# Designing a minibinder against ribosome modulation factor

The target is ribosome modulation factor from Burkholderiaceae.

Target sequence: MDNNGDYWEYIAAEARQAVMQGRSKEDCPYPAGSREAWLWAEEYEVARLAPYFQAGSEAAQNGISWTACPSLPEDMRARWLLGWDYESGELQFAAFRKIEISGRTDMLIA

Starting binder: MSKKERKEKIKKAKKEIKKAERIAKALEILLEAIDNGEVDVKDLPFGYTKTILKMFLSYYQGVVKREKLRLESSQ

Predicted starting complex, target first:
């Protein structure tokens, strides 16, 4: 067992479990401003929104248009679209290609 | 965890960081181009808005920060 990795992974798993248990994000057990509190809050948010990412990804896998995204609060809708875009792959961020053609440097098409 | 497993975990984390950094940089450039009027947000595919793109950026910046934290502790 890796001692250096277990501490932060324990904190991340704790945040994911809090989401599964329906606990509030205000239940963070770490002091405000600490790196532990920051990680817990980030992992909580990722876990809270993961079902929407998965639903968007599954929609794209099944050939379902992004216009099928349900009526959702903005953060959930954004995560659904992120999952959809991640799975669609080859066309994500097509505007990056337009920027590169217009002369903006450092844009890479994945 | 074996030494092999630790090295593979570190390699995976570094790969995830590089991917997320590239995507975050591209989003920053796109958002700047929208702000400068070089790209009209209405020309973006898939109904993307400036707000949605900012949320994508925040997500990938979070990936970078989280994975860097794990590497700091694993090395």
């Amino acid at each position: 067992m890796d001692n250096n990795g277990d501490y932060w992974e324990y904190i991340a798993a704790e945040a994911r479990q809090a989401v599964m248990q329906g606990r509030s994000k205000e239940d963070c057990p770490y002091p405000a401003g600490s790196r532990e509190a920051w990680l817990w809050a980030e992992e909580y948010e990722v876990a809270r929104l993961a079902p929407y990412f998965q639903a968007g990804s599954e929609a794209a896998q099944n050939g379902i248009s992004w216009t099928a995204c349900p009526s959702l609060p903005e953060d959930m809708r954004a995560r659904w679209l992120l999952g959809w875009d991640y799975e669609s792959g080859e066309l994500q961020f097509a505007a990056f290609r337009k920027i590169e053609i217009s002369g903006r440097t450092d844009m890479l098409i994945a | 965890m074996s030494k092999k497993e630790r090295k593979e975990k570190i390699k995976k984390a570094k790969k995830e960081i590089k991917k997320a950094e590239r995507i975050a940089k591209a989003l920053e450039i796109l958002l700047e181009a929208i702000d400068n009027g070089e790209v009209d947000v209405k020309d973006l595919p898939f109904g993307y808005t400036k707000t949605i793109l900012k949320m994508f950026l925040s997500y990938y910046q979070g990936v970078v920060k989280r994975e860097k934290l794990r590497l700091e502790s694993s090395q």

All structures and binding changes here come from computational prediction, and none has been measured in the lab.

## Round 1: Ser73

Mutating serine 73 to methionine, in the binder's second helix, weakens predicted binding. Serine hydrogen-bonds to target Trp8 and has a backbone hydrogen bond with target Asn4. Methionine lies against target Tyr7 and Trp8 but makes neither bond, suggesting that polar contacts are worth more here than hydrophobic bulk.

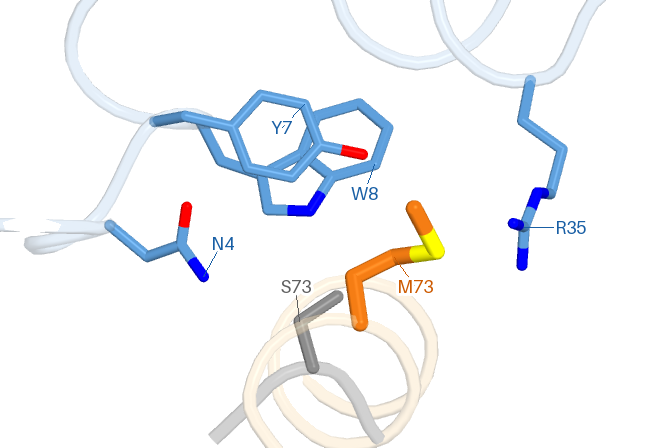
Serine 73 to methionine near target Asn4, Tyr7 and Trp8, with the old side chain gray, the new one orange and target residues blue. The close-ups each come from a single predicted structure, whose polar contacts are dashed; the text counts only contacts that most of the models share.

## Round 2: Phe46

With phenylalanine 46 to glycine, in the binder's loop, predicted affinity is essentially unchanged. The ring rests against target Trp66 and Trp84, whereas glycine only grazes Trp66. Binder Tyr48 also trades its hydrogen bond to target Asp85 for contact with Leu81. The ring seems dispensable, but the baseline stays.

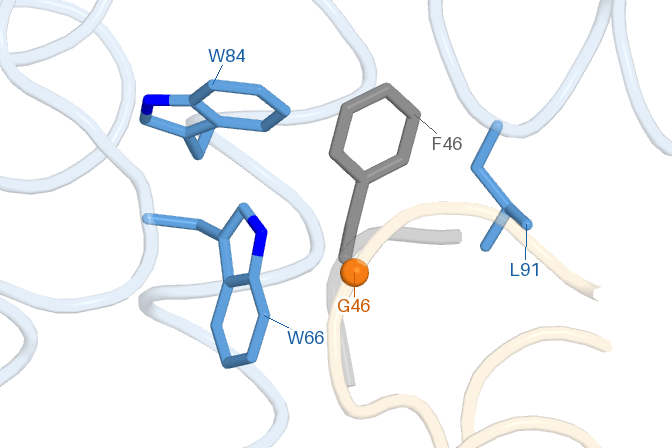
Phenylalanine 46 to glycine, with target Trp66 and Trp84.

## Round 3: Arg66

Changing arginine 66 to asparagine in the second helix makes predicted binding far weaker. Arginine lies along target Trp38 and Leu39 and forms salt bridges with Glu42 and Glu43. With asparagine, the binder cannot be placed reliably, so there are no new contacts to compare. A short, neutral side chain probably lacks both the reach and the charge this acidic patch needs.

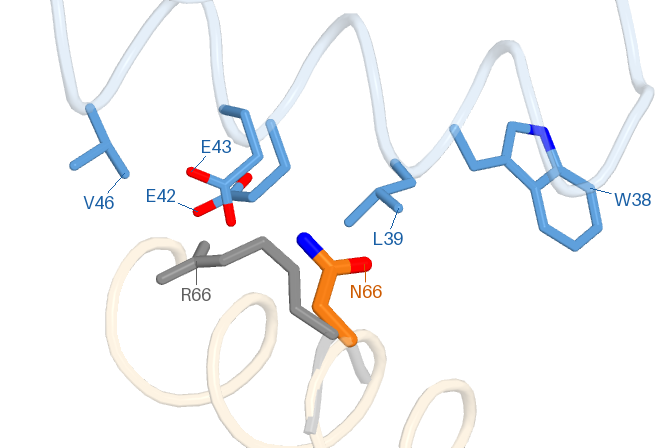
Arginine 66 to asparagine, with target Trp38, Leu39, Glu42 and Glu43.

## Round 4: Leu27

Leucine 27 to phenylalanine, in the binder's first helix, leaves predicted affinity about level. The side chain moves from target Phe93 to Leu91 and Gln92. Binder Tyr60 gains a hydrogen bond to target Gln92, while binder Tyr48 loses its bond to target Asp85. These exchanges may cancel, and the mutation is not kept.

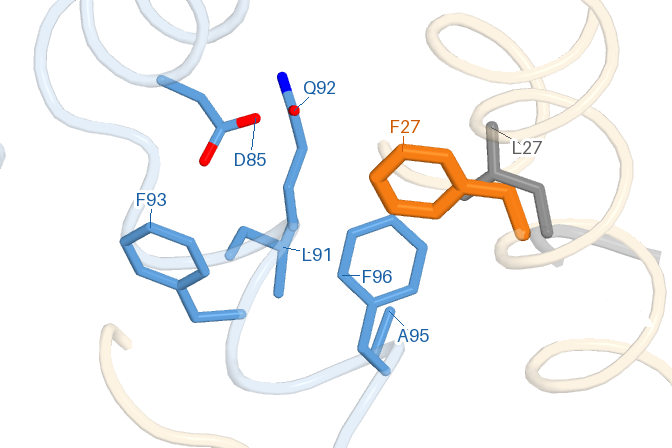
Leucine 27 to phenylalanine, with target Leu91, Gln92 and Phe93.

## Round 5: Arg6, Ala33, Phe46

Arginine 6 to methionine, alanine 33 to glutamine and phenylalanine 46 to asparagine together leave the modelled interface about as good as the baseline, which stands. Binder positions 6 and 33 have little or no target contact before or after. Asn46 gives up target Trp84 but hydrogen-bonds to Trp66. Binder Glu32 and Glu38 lose their salt bridges to target Arg104 at no evident net cost.

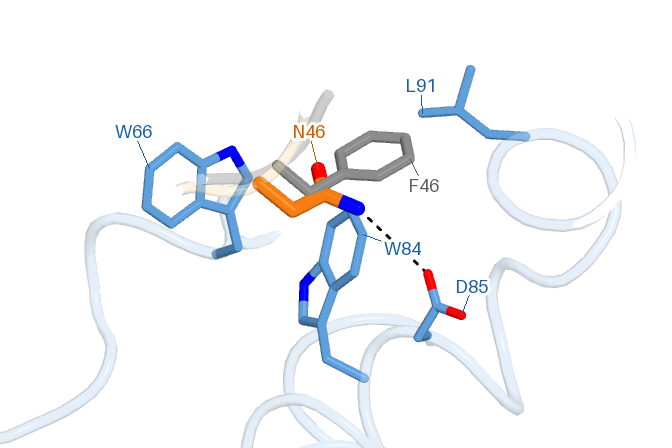
Phenylalanine 46 to asparagine, with target Trp66 and Trp84.

## Round 6: Ala33, Phe46, Leu69

Combining alanine 33 to glutamate, phenylalanine 46 to tryptophan and leucine 69 to asparagine lowers predicted affinity sharply. Binder Glu33 gains a salt bridge to target Lys98, and Trp46 leaves the target's tryptophans for Glu90, Leu91 and Ala94. Binder Asn69 hydrogen-bonds to target Arg35 but abandons leucine's contacts with Trp8, Trp38 and Leu39. Losing that hydrophobic cover is a plausible cause, though no mutation is isolated.

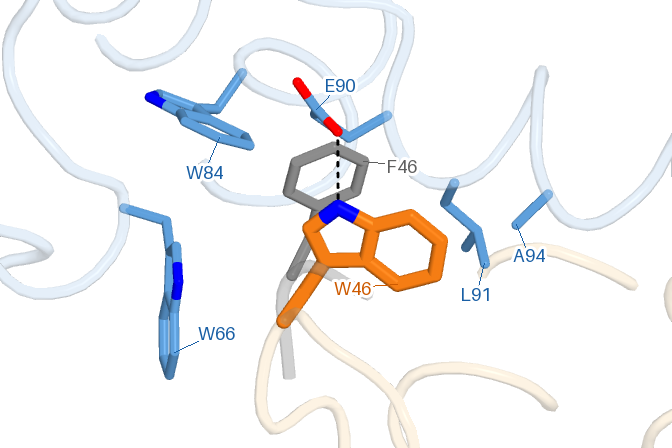
Phenylalanine 46 to tryptophan, with target Trp66, Trp84, Glu90, Leu91 and Ala94.

## Round 7: Arg70

With arginine 70 to tyrosine in the second helix, the modelled interface improves. Arginine forms salt bridges with target Glu9 and Glu43 but sits near the like-charged Arg16. Tyrosine fits against target Trp8, Glu9, Ala12 and Leu39 and hydrogen-bonds to Glu43. It likely helps by covering nonpolar surface and removing repulsion while retaining a polar link. Binder Lys9 also picks up a salt bridge to target Glu9. This design becomes the baseline.

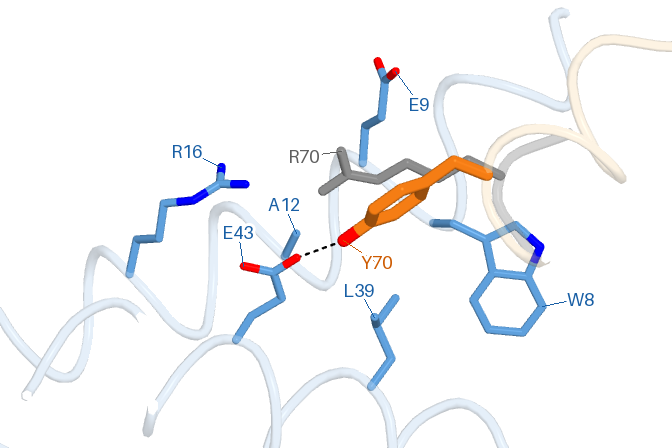
Arginine 70 to tyrosine, with target Trp8, Glu9, Ala12, Arg16, Leu39 and Glu43.

## Round 8: Lys12, Arg22, Phe46

Lysine 12 to arginine, arginine 22 to lysine and phenylalanine 46 to serine make no real difference to predicted binding and are not kept. The first two preserve charge at binder positions that hardly engage the target. Ser46 still touches target Trp66 but not Trp84, again suggesting that this loop position needs no ring.

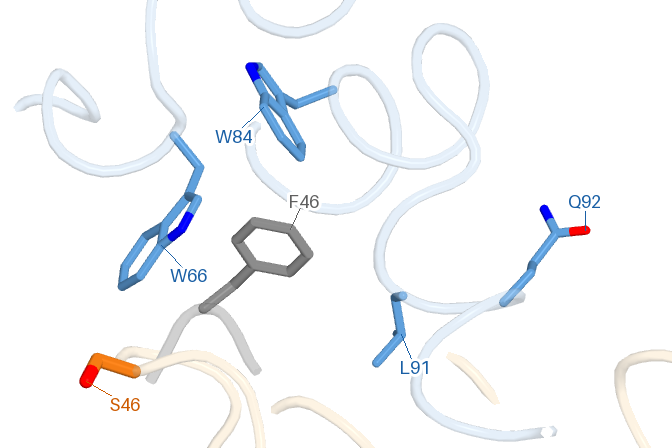
Phenylalanine 46 to serine, with target Trp66 and Trp84.

## Round 9: Glu38, Leu69, Glu72

A design with glutamate 38 to tryptophan, leucine 69 to valine and glutamate 72 to tyrosine is predicted to bind much worse. Binder position 38 exchanges its salt bridge with target Arg104 for contact with Arg104 and Met107. The shorter Val69 misses target Leu39, and Tyr72 loses the salt bridge to target Arg35 without finding a stable partner. Any of these losses could contribute.

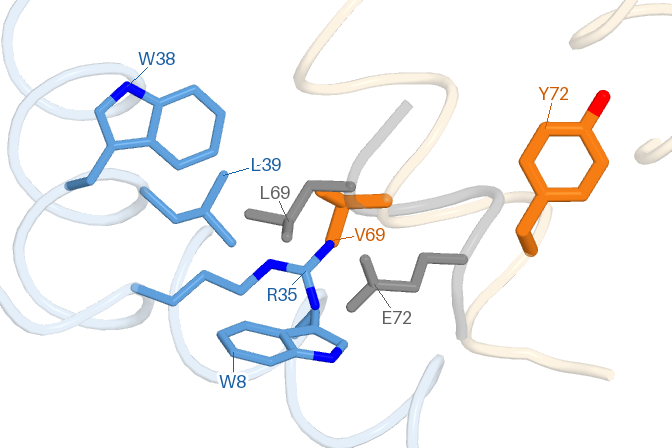
Leucine 69 to valine and glutamate 72 to tyrosine, with target Trp8, Arg35, Trp38 and Leu39.

## Round 10: Asp43, Phe56, Tyr60

With aspartate 43 to tyrosine, phenylalanine 56 to tyrosine and tyrosine 60 to arginine, the modelled interface deteriorates badly. Binder position 43 stays clear of the target. In the second helix, Tyr56 keeps target Leu82 but swaps Leu81 for Asp85, while Arg60 leaves Leu82 and only brushes Tyr86. Added polarity probably suits this leucine patch poorly.

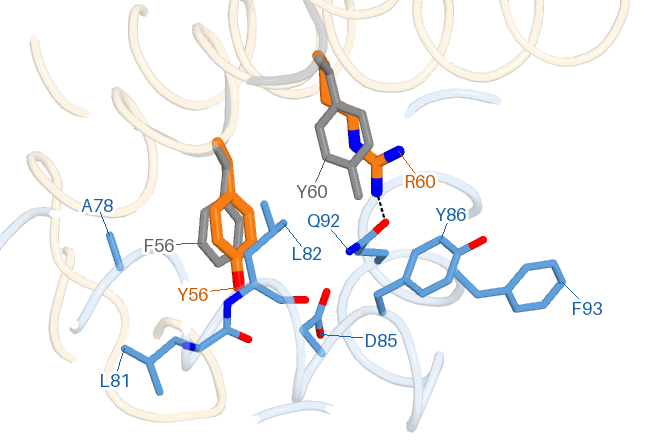
Phenylalanine 56 to tyrosine and tyrosine 60 to arginine, with target Leu81, Leu82, Asp85 and Tyr86.

## Round 11: Ala26, Gly47, Ser73

Alanine 26 to lysine, glycine 47 to isoleucine and serine 73 to aspartate give stronger predicted binding. Binder Lys26 keeps alanine's contact with target Phe96, reaches Leu108 and hydrogen-bonds to Gln92. Where glycine only skims target Trp66, Ile47 nestles against Trp66, Leu81 and Trp84, taking over the Trp84 contact from binder Phe46.

Binder Asp73 replaces serine's hydrogen bond to target Trp8 with bonds to the backbone of Tyr7, Trp8 and Glu9. Carboxylates suit the exposed amides at the start of a helix, which may outweigh repulsion from target Asp6. Credit cannot be divided, and all three mutations enter the baseline.

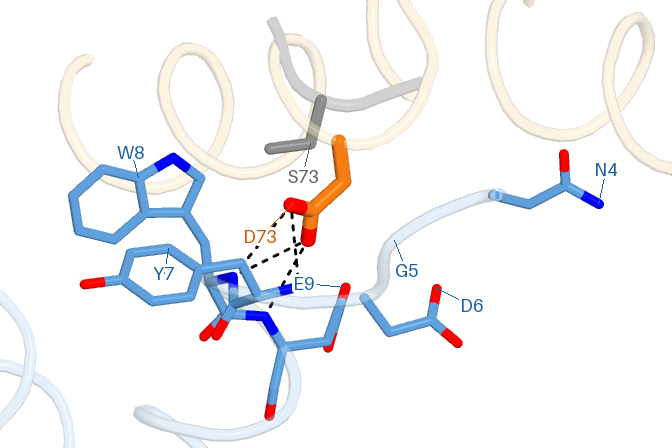
Serine 73 to aspartate, with target Asp6, Tyr7, Trp8 and Glu9.

## Round 12: Phe46, Arg66, Leu69

Predicted affinity is lower with phenylalanine 46 to methionine, arginine 66 to histidine and leucine 69 to asparagine. Binder Met46 preserves the contact with target Trp66. His66 touches target Trp8 and hydrogen-bonds to Glu43 but lacks arginine's salt bridges, and Asn69 retains only target Trp38. Binder Tyr70 also loses much of its packing, so the trouble probably lies in the second helix.

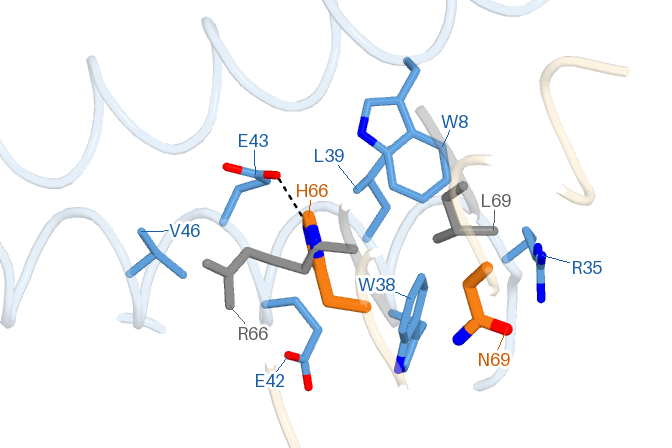
Arginine 66 to histidine and leucine 69 to asparagine, with target Trp8, Trp38, Glu42 and Glu43.

## Round 13: Leu27, Ile52, Leu69

Leucine 27 to phenylalanine, isoleucine 52 to lysine and leucine 69 to valine produce far weaker predicted binding. Binder Phe27 loses leucine's contacts with target Leu91 and Phe96, although this swap was neutral on an earlier baseline. Lys52 pairs with target Glu74 but places a charged side chain against nonpolar Ala78 and Leu81. Val69 touches target Arg35 and again misses Leu39. The individual costs cannot be separated.

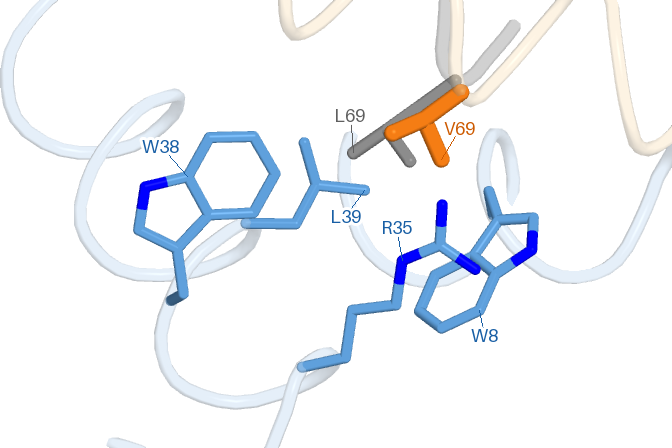
Leucine 69 to valine, with target Trp8, Arg35, Trp38 and Leu39.

## Round 14: Ile52

On its own, isoleucine 52 to tryptophan makes the modelled interface deteriorate markedly. Isoleucine sits against target Ala78 and Leu81, while tryptophan leaves Ala78, touches Arg77 and hydrogen-bonds to Glu74. Far away, binder Lys26, Leu27 and Ile29 lose contacts, suggesting that the large ring shifts the whole binder.

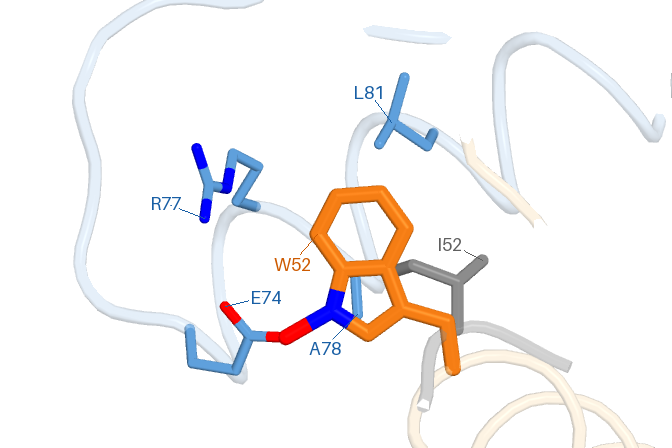
Isoleucine 52 to tryptophan, with target Glu74, Arg77, Ala78 and Leu81.

## Round 15: Leu27, Asp43, Phe56

After leucine 27 to isoleucine, aspartate 43 to glutamate and phenylalanine 56 to tyrosine, the design is predicted to bind worse. Binder Ile27 keeps target Phe96 but loses Leu91, Glu43 loses a faint contact with target Lys98, and Tyr56 keeps target Leu81 and Leu82 but loses Asp85. Binder Leu44 and Pro45 also lift off the target. The contacts point to no single culprit.

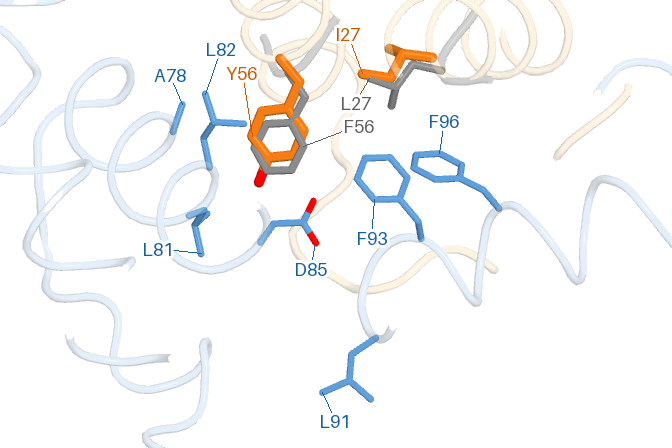
Phenylalanine 56 to tyrosine and leucine 27 to isoleucine, with target Leu81, Leu82, Asp85, Leu91 and Phe96.

## Round 16: Lys9, Ala33, Glu38

Lysine 9 to asparagine, alanine 33 to glycine and glutamate 38 to aspartate lower predicted affinity. The first two remove only marginal contacts, though glycine can loosen a helix. The shorter Asp38 touches target Ile109 and drops the salt bridge to Arg104. That bridge disappears at no net cost in round 5, so it may not be the whole explanation.

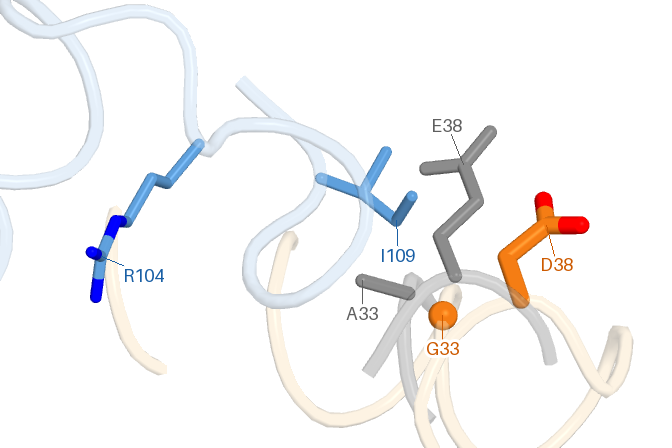
Glutamate 38 to aspartate and alanine 33 to glycine, with target Arg104 and Ile109.

## Round 17: Ile52

With isoleucine 52 to tyrosine, predicted binding is weaker. Tyrosine keeps target Ala78 and Leu81 and adds Glu74 and Arg77, yet binder Leu27, Leu30 and Ile47 lose hydrophobic contacts. As with tryptophan, local bulk seems to disturb the fit elsewhere.

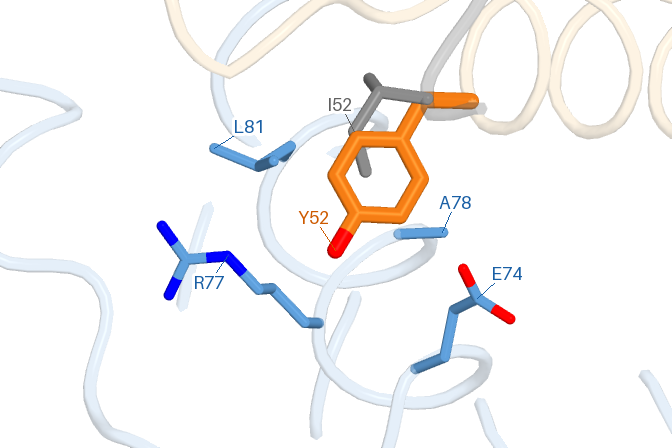
Isoleucine 52 to tyrosine, with target Glu74, Arg77, Ala78 and Leu81.

## Round 18: Lys26, Leu27, Ile29

The modelled interface deteriorates with lysine 26 to glutamate, leucine 27 to methionine and isoleucine 29 to valine. Binder Glu26 loses the hydrogen bond to target Gln92, and Met27 leaves target Leu91 and Phe96. Val29 keeps none of isoleucine's contacts with target Ile99, Arg104, Met107 and Leu108. The binder's first helix appears to lose much of its hold.

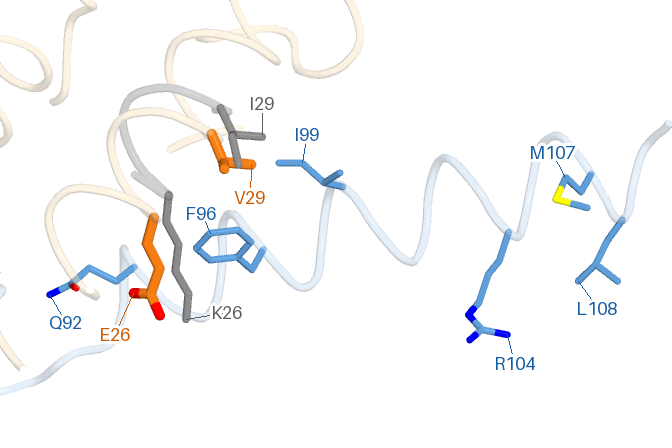
Lysine 26 to glutamate and isoleucine 29 to valine, with target Gln92, Phe96, Ile99, Arg104, Met107 and Leu108.

## Round 19: Pro45

Proline 45 to isoleucine gives much lower predicted affinity. This loop residue moves from target Ala94 to Leu91, and binder Leu27, Ile29 and Leu30 lose contacts with target Leu91, Ile99 and Phe96, respectively. Proline's rigidity may hold the loop in a shape that seats the first helix.

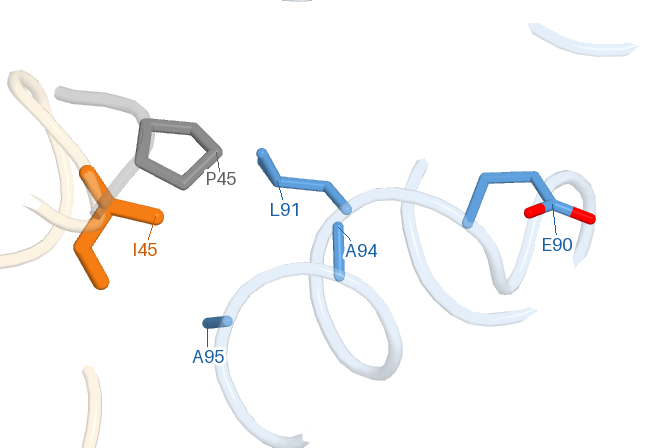
Proline 45 to isoleucine, with target Leu91 and Ala94.

## What the target wants

The best design is the round 11 baseline, carrying Lys26, Ile47, Tyr70 and Asp73. It has a confidently modelled interface and is predicted to bind far better than the starting binder.

Final binder: MSKKERKEKIKKAKKEIKKAERIAKKLEILLEAIDNGEVDVKDLPFIYTKTILKMFLSYYQGVVKREKLYLEDSQ

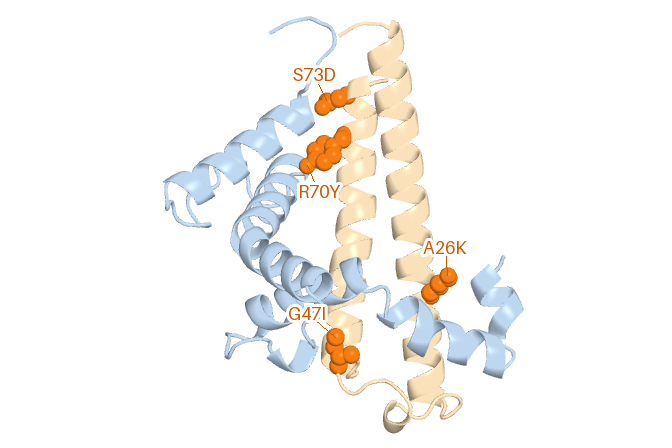
The final complex, with the target pale blue, the binder pale orange and side chains that differ from the start as orange spheres.

At the end of the binder's second helix, the predictions favor a long, positive Arg66 for target Glu42 and Glu43, and Tyr70 for the mixed surface around target Trp8, Leu39 and Glu43. Less directly, they support Leu69 against the target's tryptophans and a small hydrogen-bond acceptor such as Asp73 by the backbone of target Tyr7 to Glu9.

In the middle, they favor a compact, nonpolar Ile52 and a rigid Pro45. The best design also covers target Trp66, Leu81, Leu82 and Trp84 with Ile47, Phe56 and Tyr60, while binder position 46 tolerates small residues. On the first helix, Lys26, Leu27, Ile29 and Leu30 engage the target's largely hydrophobic stretch from Leu91 to Leu108, though evidence for these comes mostly from contacts and combined mutations.

The predictions argue against shortening binder Arg66 or Leu69, putting a large ring at 52 or methionine at 73, and replacing Pro45 with isoleucine. They also disfavor gaining a local contact at the expense of the fit elsewhere.